# A minibinder for immunity protein 26 from Paraburkholderia

Target, immunity protein 26 of a polymorphic toxin system: MPIVLARSNTFKWKFKLREIAESGEVVESAITLIVRRVDEPEFQELIKESQADLLKKVIVGWPSGEVLGSDGPIEYSPENFDALIADPHRVRQLSQEYVRANVALPEKN

Starting binder, 67 residues: SILELFYELVIEALERGDDRLAERFYPFFANAIQYLRERRARGEEGPTEEDEEEARRLEEILRRRRQ

Modelled complex:
Amino acid sequence: MPIVLARSNTFKWKFKLREIAESGEVVESAITLIVRRVDEPEFQELIKESQADLLKKVIVGWPSGEVLGSDGPIEYSPENFDALIADPHRVRQLSQEYVRANVALPEKN
Amino acid sequence: SILELFYELVIEALERGDDRLAERFYPFFANAIQYLRERRARGEEGPTEEDEEEARRLEEILRRRRQ
């Protein structure tokens, strides 16, 4: 059997975001990101970091066409990812959703 | 900070009546604040007064629910 080093720890997760528009209205959107599964020992180390640092270590990409900018789809890149996480409110929501997803999976160890 | 994240996740789960999920999140909060306390013991930046108040509040809430 081939080595399974690359198979083990990423998955797509749909994150719901709520942001306040300039109008004051709450705008709901969704973003699908490609994230790593993180086992308990690594997760315990990651919780020592900031929320932004957590996201930098667990978000590895997004599907082509999933993230939209004002002029159409934005491809994953470190620069575009930094733009995604520049907003503290977005960072908080993404972090909450990631942790909920990572913890909510059945984990009987 | 990650500490604030877990505090809010525990509170949100409790507000929704999902005590099991709150109990899943709480150890991460507890580990994070303990880490900050250990940093303080080394002379580094530790938990704020707000962090410690949040810890006391969570301990009290969870103690009551376990009774």

The site spans two helical stretches of the target. Phe43, Ile47, Leu54, Val99 and Val103 offer hydrophobic surface, bordered by polar residues such as Glu40, Gln44, Gln51, Arg92, Gln96 and Arg100. The binder meets it with helix 1 and helix 2.

Every structure and outcome here is a computational prediction, not a measurement. Each variant is compared with the working design, the best so far. All mutations are in the binder.

## The charged rim and helix 1

Problem: The binder's Glu8 forms a salt bridge with the target's Arg92 and a hydrogen bond with Gln96. Its Arg24 touches the target's Val103, hydrogen-bonds to that backbone and pairs with Glu107. What does Glu8Lys + Arg24Ala do?

Solution: It is expected to hurt, and the starting design stays. The model cannot place this variant reliably. Lysine would put a positive charge near the target's Arg92, while alanine lacks arginine's reach and charge, so either could be responsible.

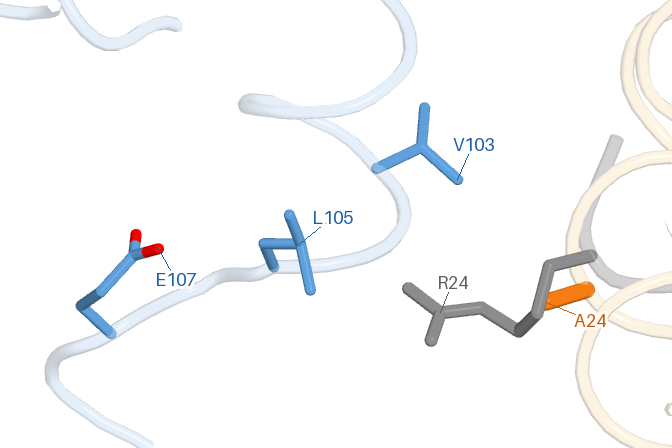
Arg24Ala near the target's Val103, Leu105 and Glu107, with the old side chain gray, the new one orange and target residues blue. Dashes in these pictures mark polar contacts in a single prediction; the text goes by what most predictions agree on, which may be fewer bonds.

Problem: The binder's Phe6 rests on the target's Phe43, Ile47 and Val99, and Glu8 still pairs with Arg92. How does Phe6Ile + Glu8Gln fare?

Solution: By the model, binding is about as likely as before, so the working design stands. Ile6 only grazes the target's Ile47, and Gln8 only grazes Arg92. The thinner contacts do not explain why the result holds steady.

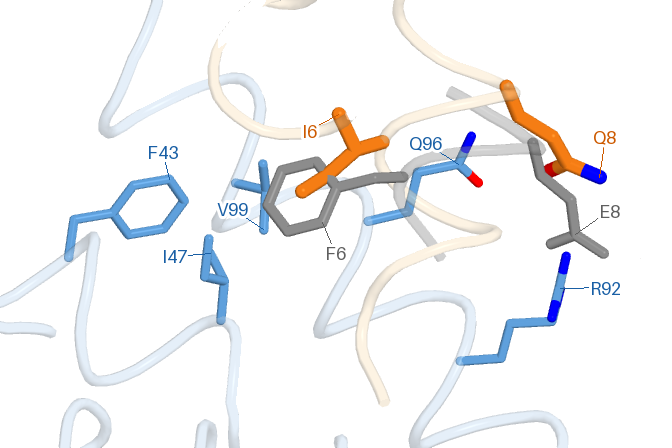
Phe6Ile + Glu8Gln with the target's Phe43, Ile47, Arg92, Gln96 and Val99.

Problem: The binder's Ile2 lies against the target's Ile47, Ser50, Gln51 and Leu54, and its Leu5 against Ser95 and Gln96. What follows from Ile2Phe + Leu5Ile?

Solution: The pair is expected to help greatly and becomes the working design. Phe2 contacts the target's Ile47, Gln51, Leu54 and now Val99, while Ile5 adds Gln51, Arg92 and Val99 to leucine's partners. The binder's Leu9 gains the target's Arg100, though Asn31 loses a hydrogen bond to Gln44. Together the new side chains probably fill the space between the target's helices better.

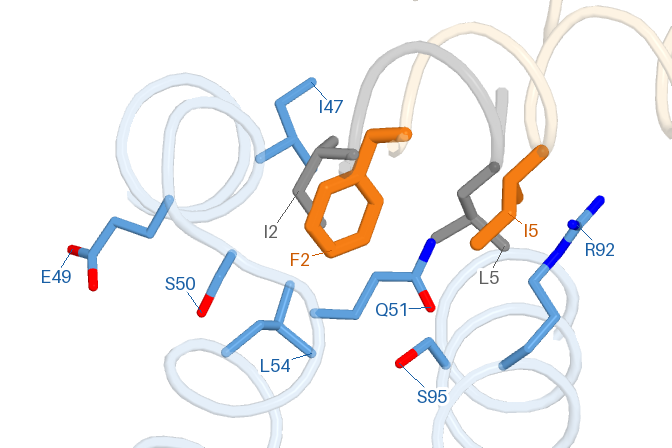
Ile2Phe + Leu5Ile among the target's Ile47, Glu49, Ser50, Gln51, Leu54, Arg92 and Ser95.

## The flanks of the site

Problem: The binder's Glu4 now forms a salt bridge with the target's Arg92, and Arg24 holds Val103 by contact and a backbone hydrogen bond. What about Glu4Trp + Arg24Tyr?

Solution: This variant is much less likely to bind, by the model, and is dropped. The rings lie on the same target residues, but without the polar bonds. The target's Arg92 also loses its contact with the binder's Ile5 and its salt bridge with Glu8. Extra bulk seems a poor trade for these interactions.

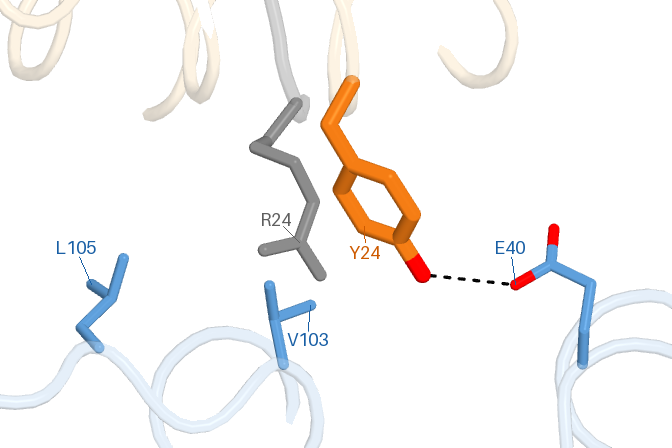
Arg24Tyr beside the target's Glu40, Val103 and Leu105.

Problem: The binder's Leu9 touches the target's Gln96, Val99 and Arg100, while its Tyr35 has no consistent partner at this stage. Does Leu9Tyr + Tyr35Trp change the outlook?

Solution: The mutations are expected to hurt and are not kept. Tyr9 retains leucine's partners and hydrogen-bonds to the backbone of the target's Gln96, and Trp35 reaches Lys48. The binder's Ile5 loses the target's Arg92, but the contacts offer no clear explanation.

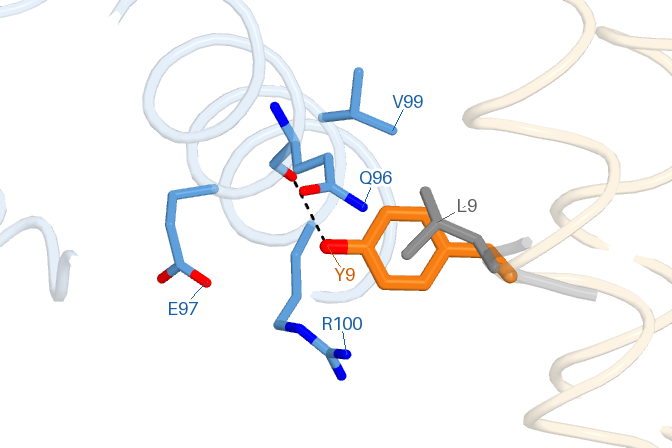
Leu9Tyr with the target's Gln96, Glu97, Val99 and Arg100.

Problem: The binder's Ser1 makes a backbone hydrogen bond to the target's Gln51, and Phe28 covers Glu40, Phe43, Gln44 and Val103. Where does Ser1Tyr + Phe28Asn lead?

Solution: Binding becomes less likely, by the model, so the working design remains. Tyr1 merely brushes the target's Lys48, Glu49 and Gln51. Asn28 hydrogen-bonds to the target's Gln44, as does the binder's Asn31, but no longer covers Phe43 or Val103. Losing that cover or the bond at position 1 may outweigh the new bonds.

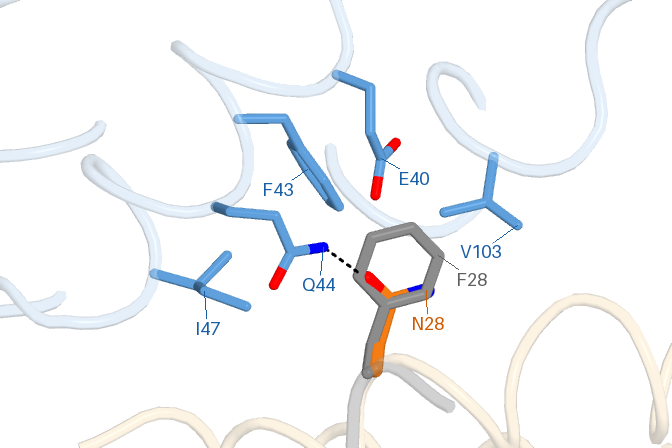
Phe28Asn with the target's Glu40, Phe43, Gln44, Ile47 and Val103.

## The hydrophobic middle

Problem: The binder's Phe2 contacts the target's Ile47, Gln51, Leu54 and Val99, and Phe6 contacts Phe43, Ile47 and Val99. What is the effect of Phe2Asn + Phe6Tyr?

Solution: It is expected to hurt badly, and both phenylalanines stay. No dependable binding arrangement emerges. Both mutations bring polar groups to a largely nonpolar surface, where shedding their bound water is probably costly.

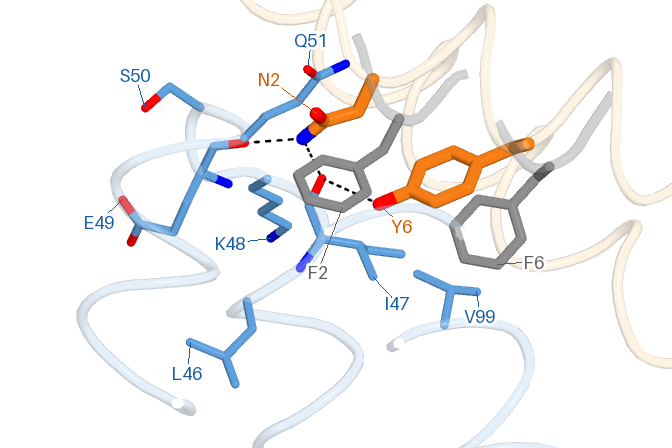
Phe2Asn + Phe6Tyr near the target's Leu46 through Gln51 and Val99.

Problem: The binder's Leu21 just skims the target's Ala104, and Phe6 sits on Phe43, Ile47 and Val99. How does Phe6Ile + Leu21Phe compare?

Solution: By the model, it is far less likely to bind, and it is discarded. Its position on the target is uncertain. Phe6Ile appeared earlier in a neutral variant, which casts suspicion on the bulkier Phe21, but the working design has changed since then, so the cause remains open.

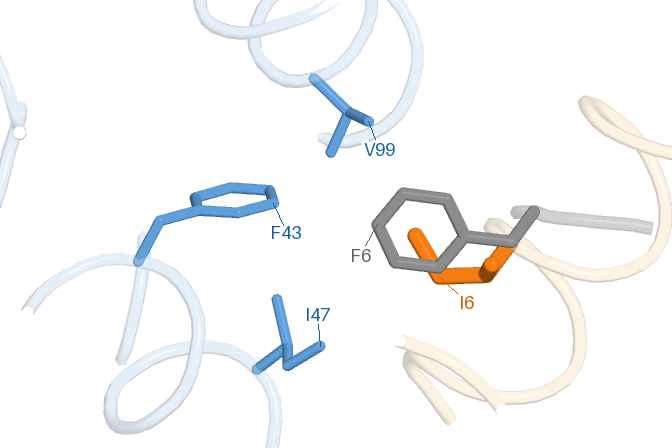
Phe6Ile with the target's Phe43, Ile47 and Val99.

Problem: The binder's Phe25 lies on the target's Arg100 and Val103, while Phe2 spans Ile47, Gln51, Leu54 and Val99. What happens with Phe2Val + Phe25Asp?

Solution: The pair is expected to hurt severely and is set aside. The model settles on no reliable complex. Valine may be too short to replace the ring, and aspartate, although it could attract the target's Arg100, would bring charge against hydrophobic Val103.

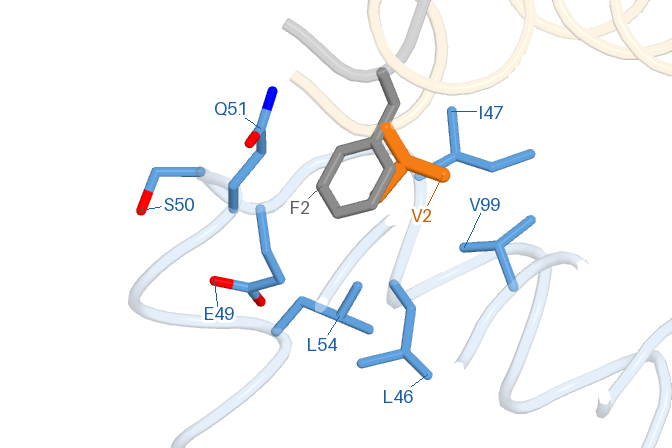
Phe2Val near the target's Leu46, Ile47, Glu49, Ser50, Gln51, Leu54 and Val99.

## Helix 2 and the ends of helix 1

Problem: The binder's Ser1 bonds through the backbone to the target's Gln51, and Phe28 meets Glu40, Phe43, Gln44 and Val103. What of Ser1Asn + Phe28Tyr?

Solution: This variant is more likely to bind, by the model, and becomes the working design. Asn1 preserves the backbone bond. Tyr28 still covers the target's Glu40, Phe43 and Val103 and adds a hydrogen bond to Glu40, though the binder's Phe6 loses Phe43. A ring with a polar tip plausibly suits this border, but Asn1 may also contribute.

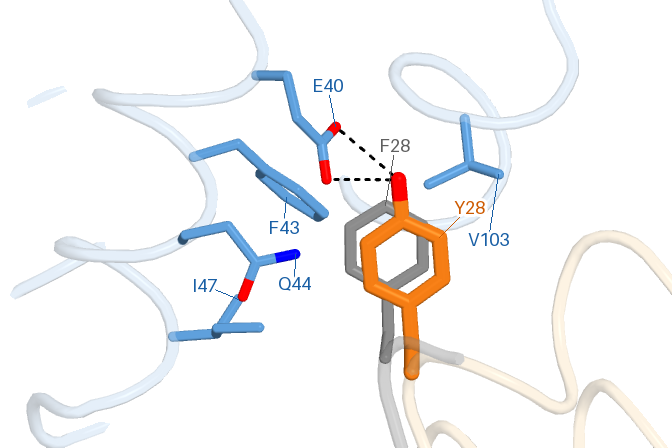
Phe28Tyr with the target's Glu40, Phe43, Gln44, Ile47 and Val103.

Problem: The binder's Phe25 touches the target's Arg100 and Val103, and Tyr28 bonds to Glu40 while covering Phe43 and Val103. How does Phe25Trp + Tyr28Arg do?

Solution: It is expected to hurt, so the working design is retained. Trp25 adds the target's Val99. Arg28 forms a salt bridge with the target's Glu40 and keeps Val103, but leaves Phe43. A charge pair may not repay the lost ring, or tryptophan may fit less comfortably.

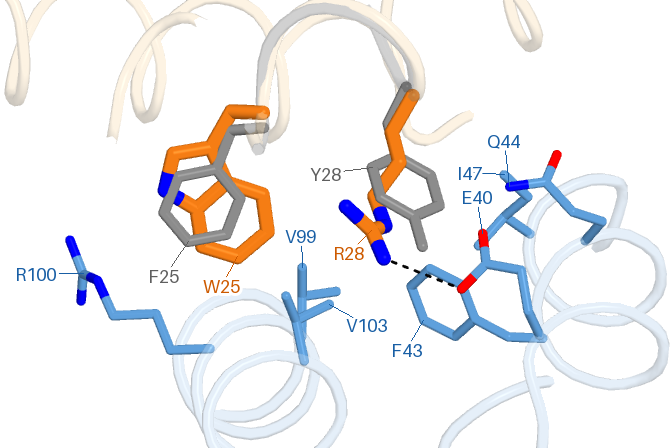
Phe25Trp + Tyr28Arg with the target's Glu40, Phe43, Gln44, Ile47, Val99, Arg100 and Val103.

Problem: The binder's Glu8 pairs with the target's Arg92, and Leu9 touches Gln96, Val99 and Arg100. What does Glu8Asp + Leu9Ile bring?

Solution: It is expected to make little difference and is not adopted. Asp8 keeps the salt bridge, and Ile9 keeps leucine's partners. Both mutations preserve the side chain's chemistry, which is probably why they are tolerated.

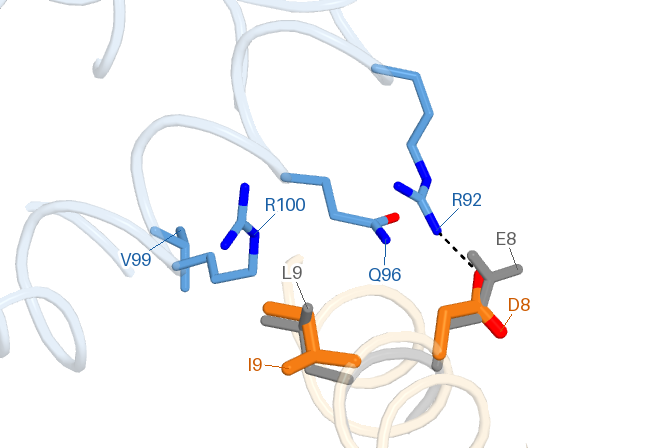
Glu8Asp + Leu9Ile with the target's Arg92, Gln96, Val99 and Arg100.

## Around the target's Ile47

Problem: The binder's Ile5 contacts the target's Gln51, Arg92, Ser95, Gln96 and Val99, and Phe6 contacts Ile47 and Val99. What results from Ile5Leu + Phe6Tyr?

Solution: Binding is much less likely, by the model, and neither mutation is kept. Leu5 loses the target's Gln51 and Arg92, Tyr6 loses Ile47, and the binder's Phe2 slips off Val99. Both variants containing Tyr6 fare badly, suggesting that a hydroxyl fits poorly here, though it is never tested alone.

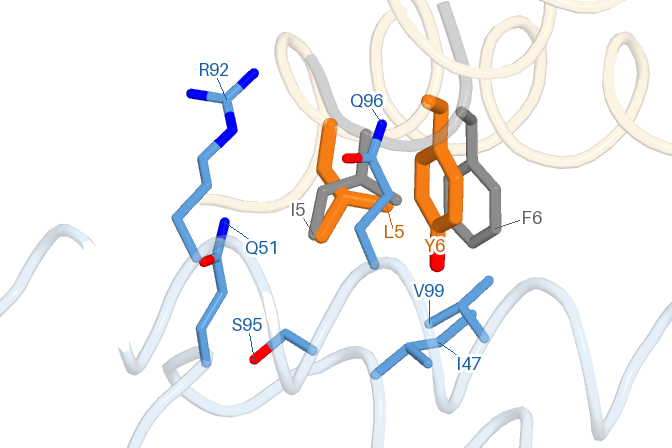
Ile5Leu + Phe6Tyr with the target's Ile47, Gln51, Arg92, Ser95, Gln96 and Val99.

Problem: The binder's Phe2 now touches the target's Ile47, Ser50, Gln51, Leu54 and Val99, and Glu12 forms a salt bridge with Arg100. What about Phe2Thr + Glu12Asp?

Solution: The pair is expected to hurt, leaving the working design in place. Thr2 touches only the target's Ile47, hydrogen-bonding to its backbone, and Asp12 scarcely reaches Arg100. Both side chains appear too short for their predecessors' roles.

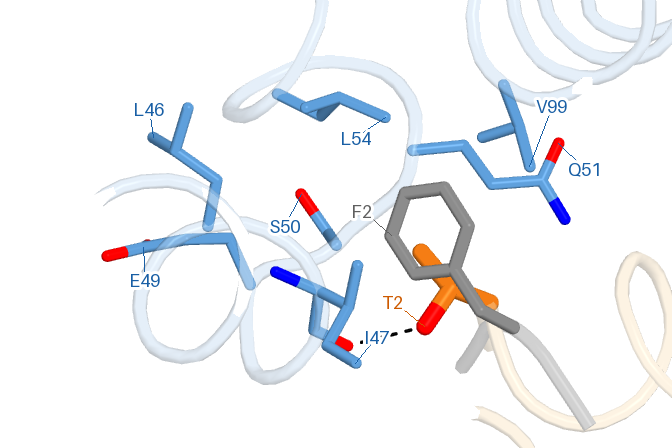
Phe2Thr near the target's Leu46, Ile47, Glu49, Ser50, Gln51, Leu54 and Val99.

Problem: The binder's Phe2 reaches from the target's Ile47 and Leu54 to Val99, and Tyr28 engages Glu40, Phe43 and Val103. How does Phe2His + Tyr28His compare?

Solution: By the model, this variant is far less likely to bind, and it is dropped. His2 hydrogen-bonds to the backbone of the target's Ile47 and Glu49 but loses Val99. His28 keeps the target's Phe43 and Val103 and bonds to Gln44 in place of Glu40. Smaller, more polar rings probably cover the hydrophobic surface less well.

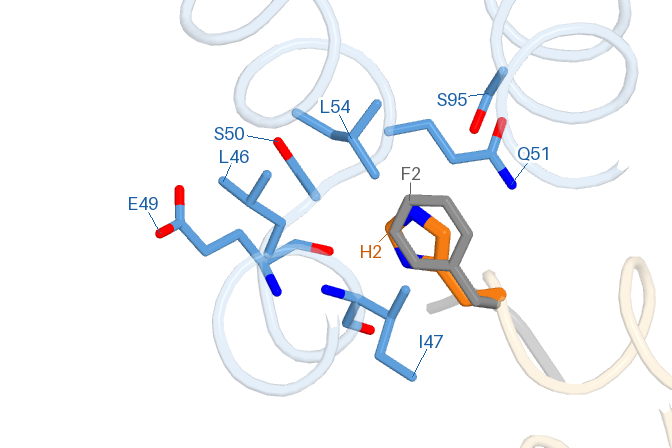
Phe2His with the target's Leu46, Ile47, Glu49, Ser50, Gln51, Leu54 and Ser95.

Problem: Neither the binder's Asn31, in helix 2, nor its Arg57, in helix 3, has a consistent target contact in the working design. What does Asn31Ile + Arg57Glu do?

Solution: It is expected to help and becomes the working design. Ile31 settles against the target's Gln44 and Ile47. The binder's Phe6 regains the target's Phe43 and Tyr28 gains Ile47, while Ile5 and Leu9 lose Val99. Extending the hydrophobic face is a plausible reason. Glu57 still has no steady partner, but an effect through charge or folding cannot be excluded.

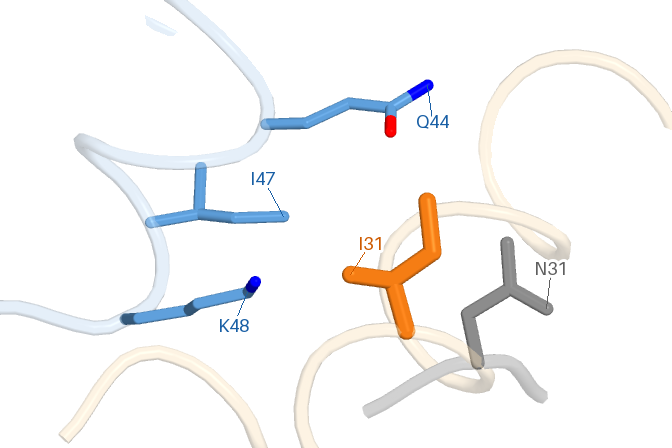
Asn31Ile beside the target's Gln44, Ile47 and Lys48.

## The whole interface

The best design overall carries Ser1Asn + Ile2Phe + Leu5Ile + Phe28Tyr + Asn31Ile + Arg57Glu. By the model, it is far more likely to bind than the starting design, and its interface is predicted with confidence.

Final binder: NFLEIFYELVIEALERGDDRLAERFYPYFAIAIQYLRERRARGEEGPTEEDEEEARELEEILRRRRQ

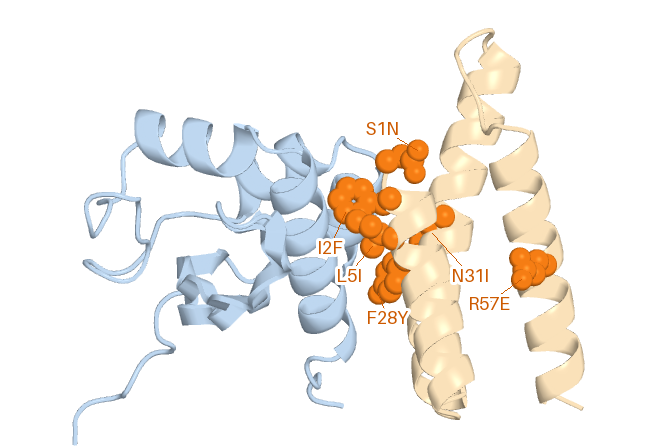
The final complex, with the target pale blue, the binder pale orange and side chains that differ from the start as orange spheres.

The predictions favor a hydrophobic center: the binder's Phe2 reaching the target's Ile47, Leu54 and Val99, Ile5 alongside Ser95 and Gln96, and Phe6 over Phe43, Ile47 and Val99, with leucine or isoleucine at position 9. On helix 2 they favor Phe25 against the target's Arg100 and Val103, Tyr28 covering Phe43 while bonding to Glu40, and Ile31 against Ile47.

At the rim, they favor keeping acids at binder positions 4 and 12, facing the target's Arg92 and Arg100, and Arg24 at the backbone of Val103. Binder position 8 appears to tolerate glutamate, aspartate or glutamine.

They disfavor small or polar replacements for the binder's Phe2, tyrosine at position 6, aspartate at 25, and asparagine, arginine or histidine at 28, even where new polar bonds form. Because the mutations come in pairs, each preference remains an inference.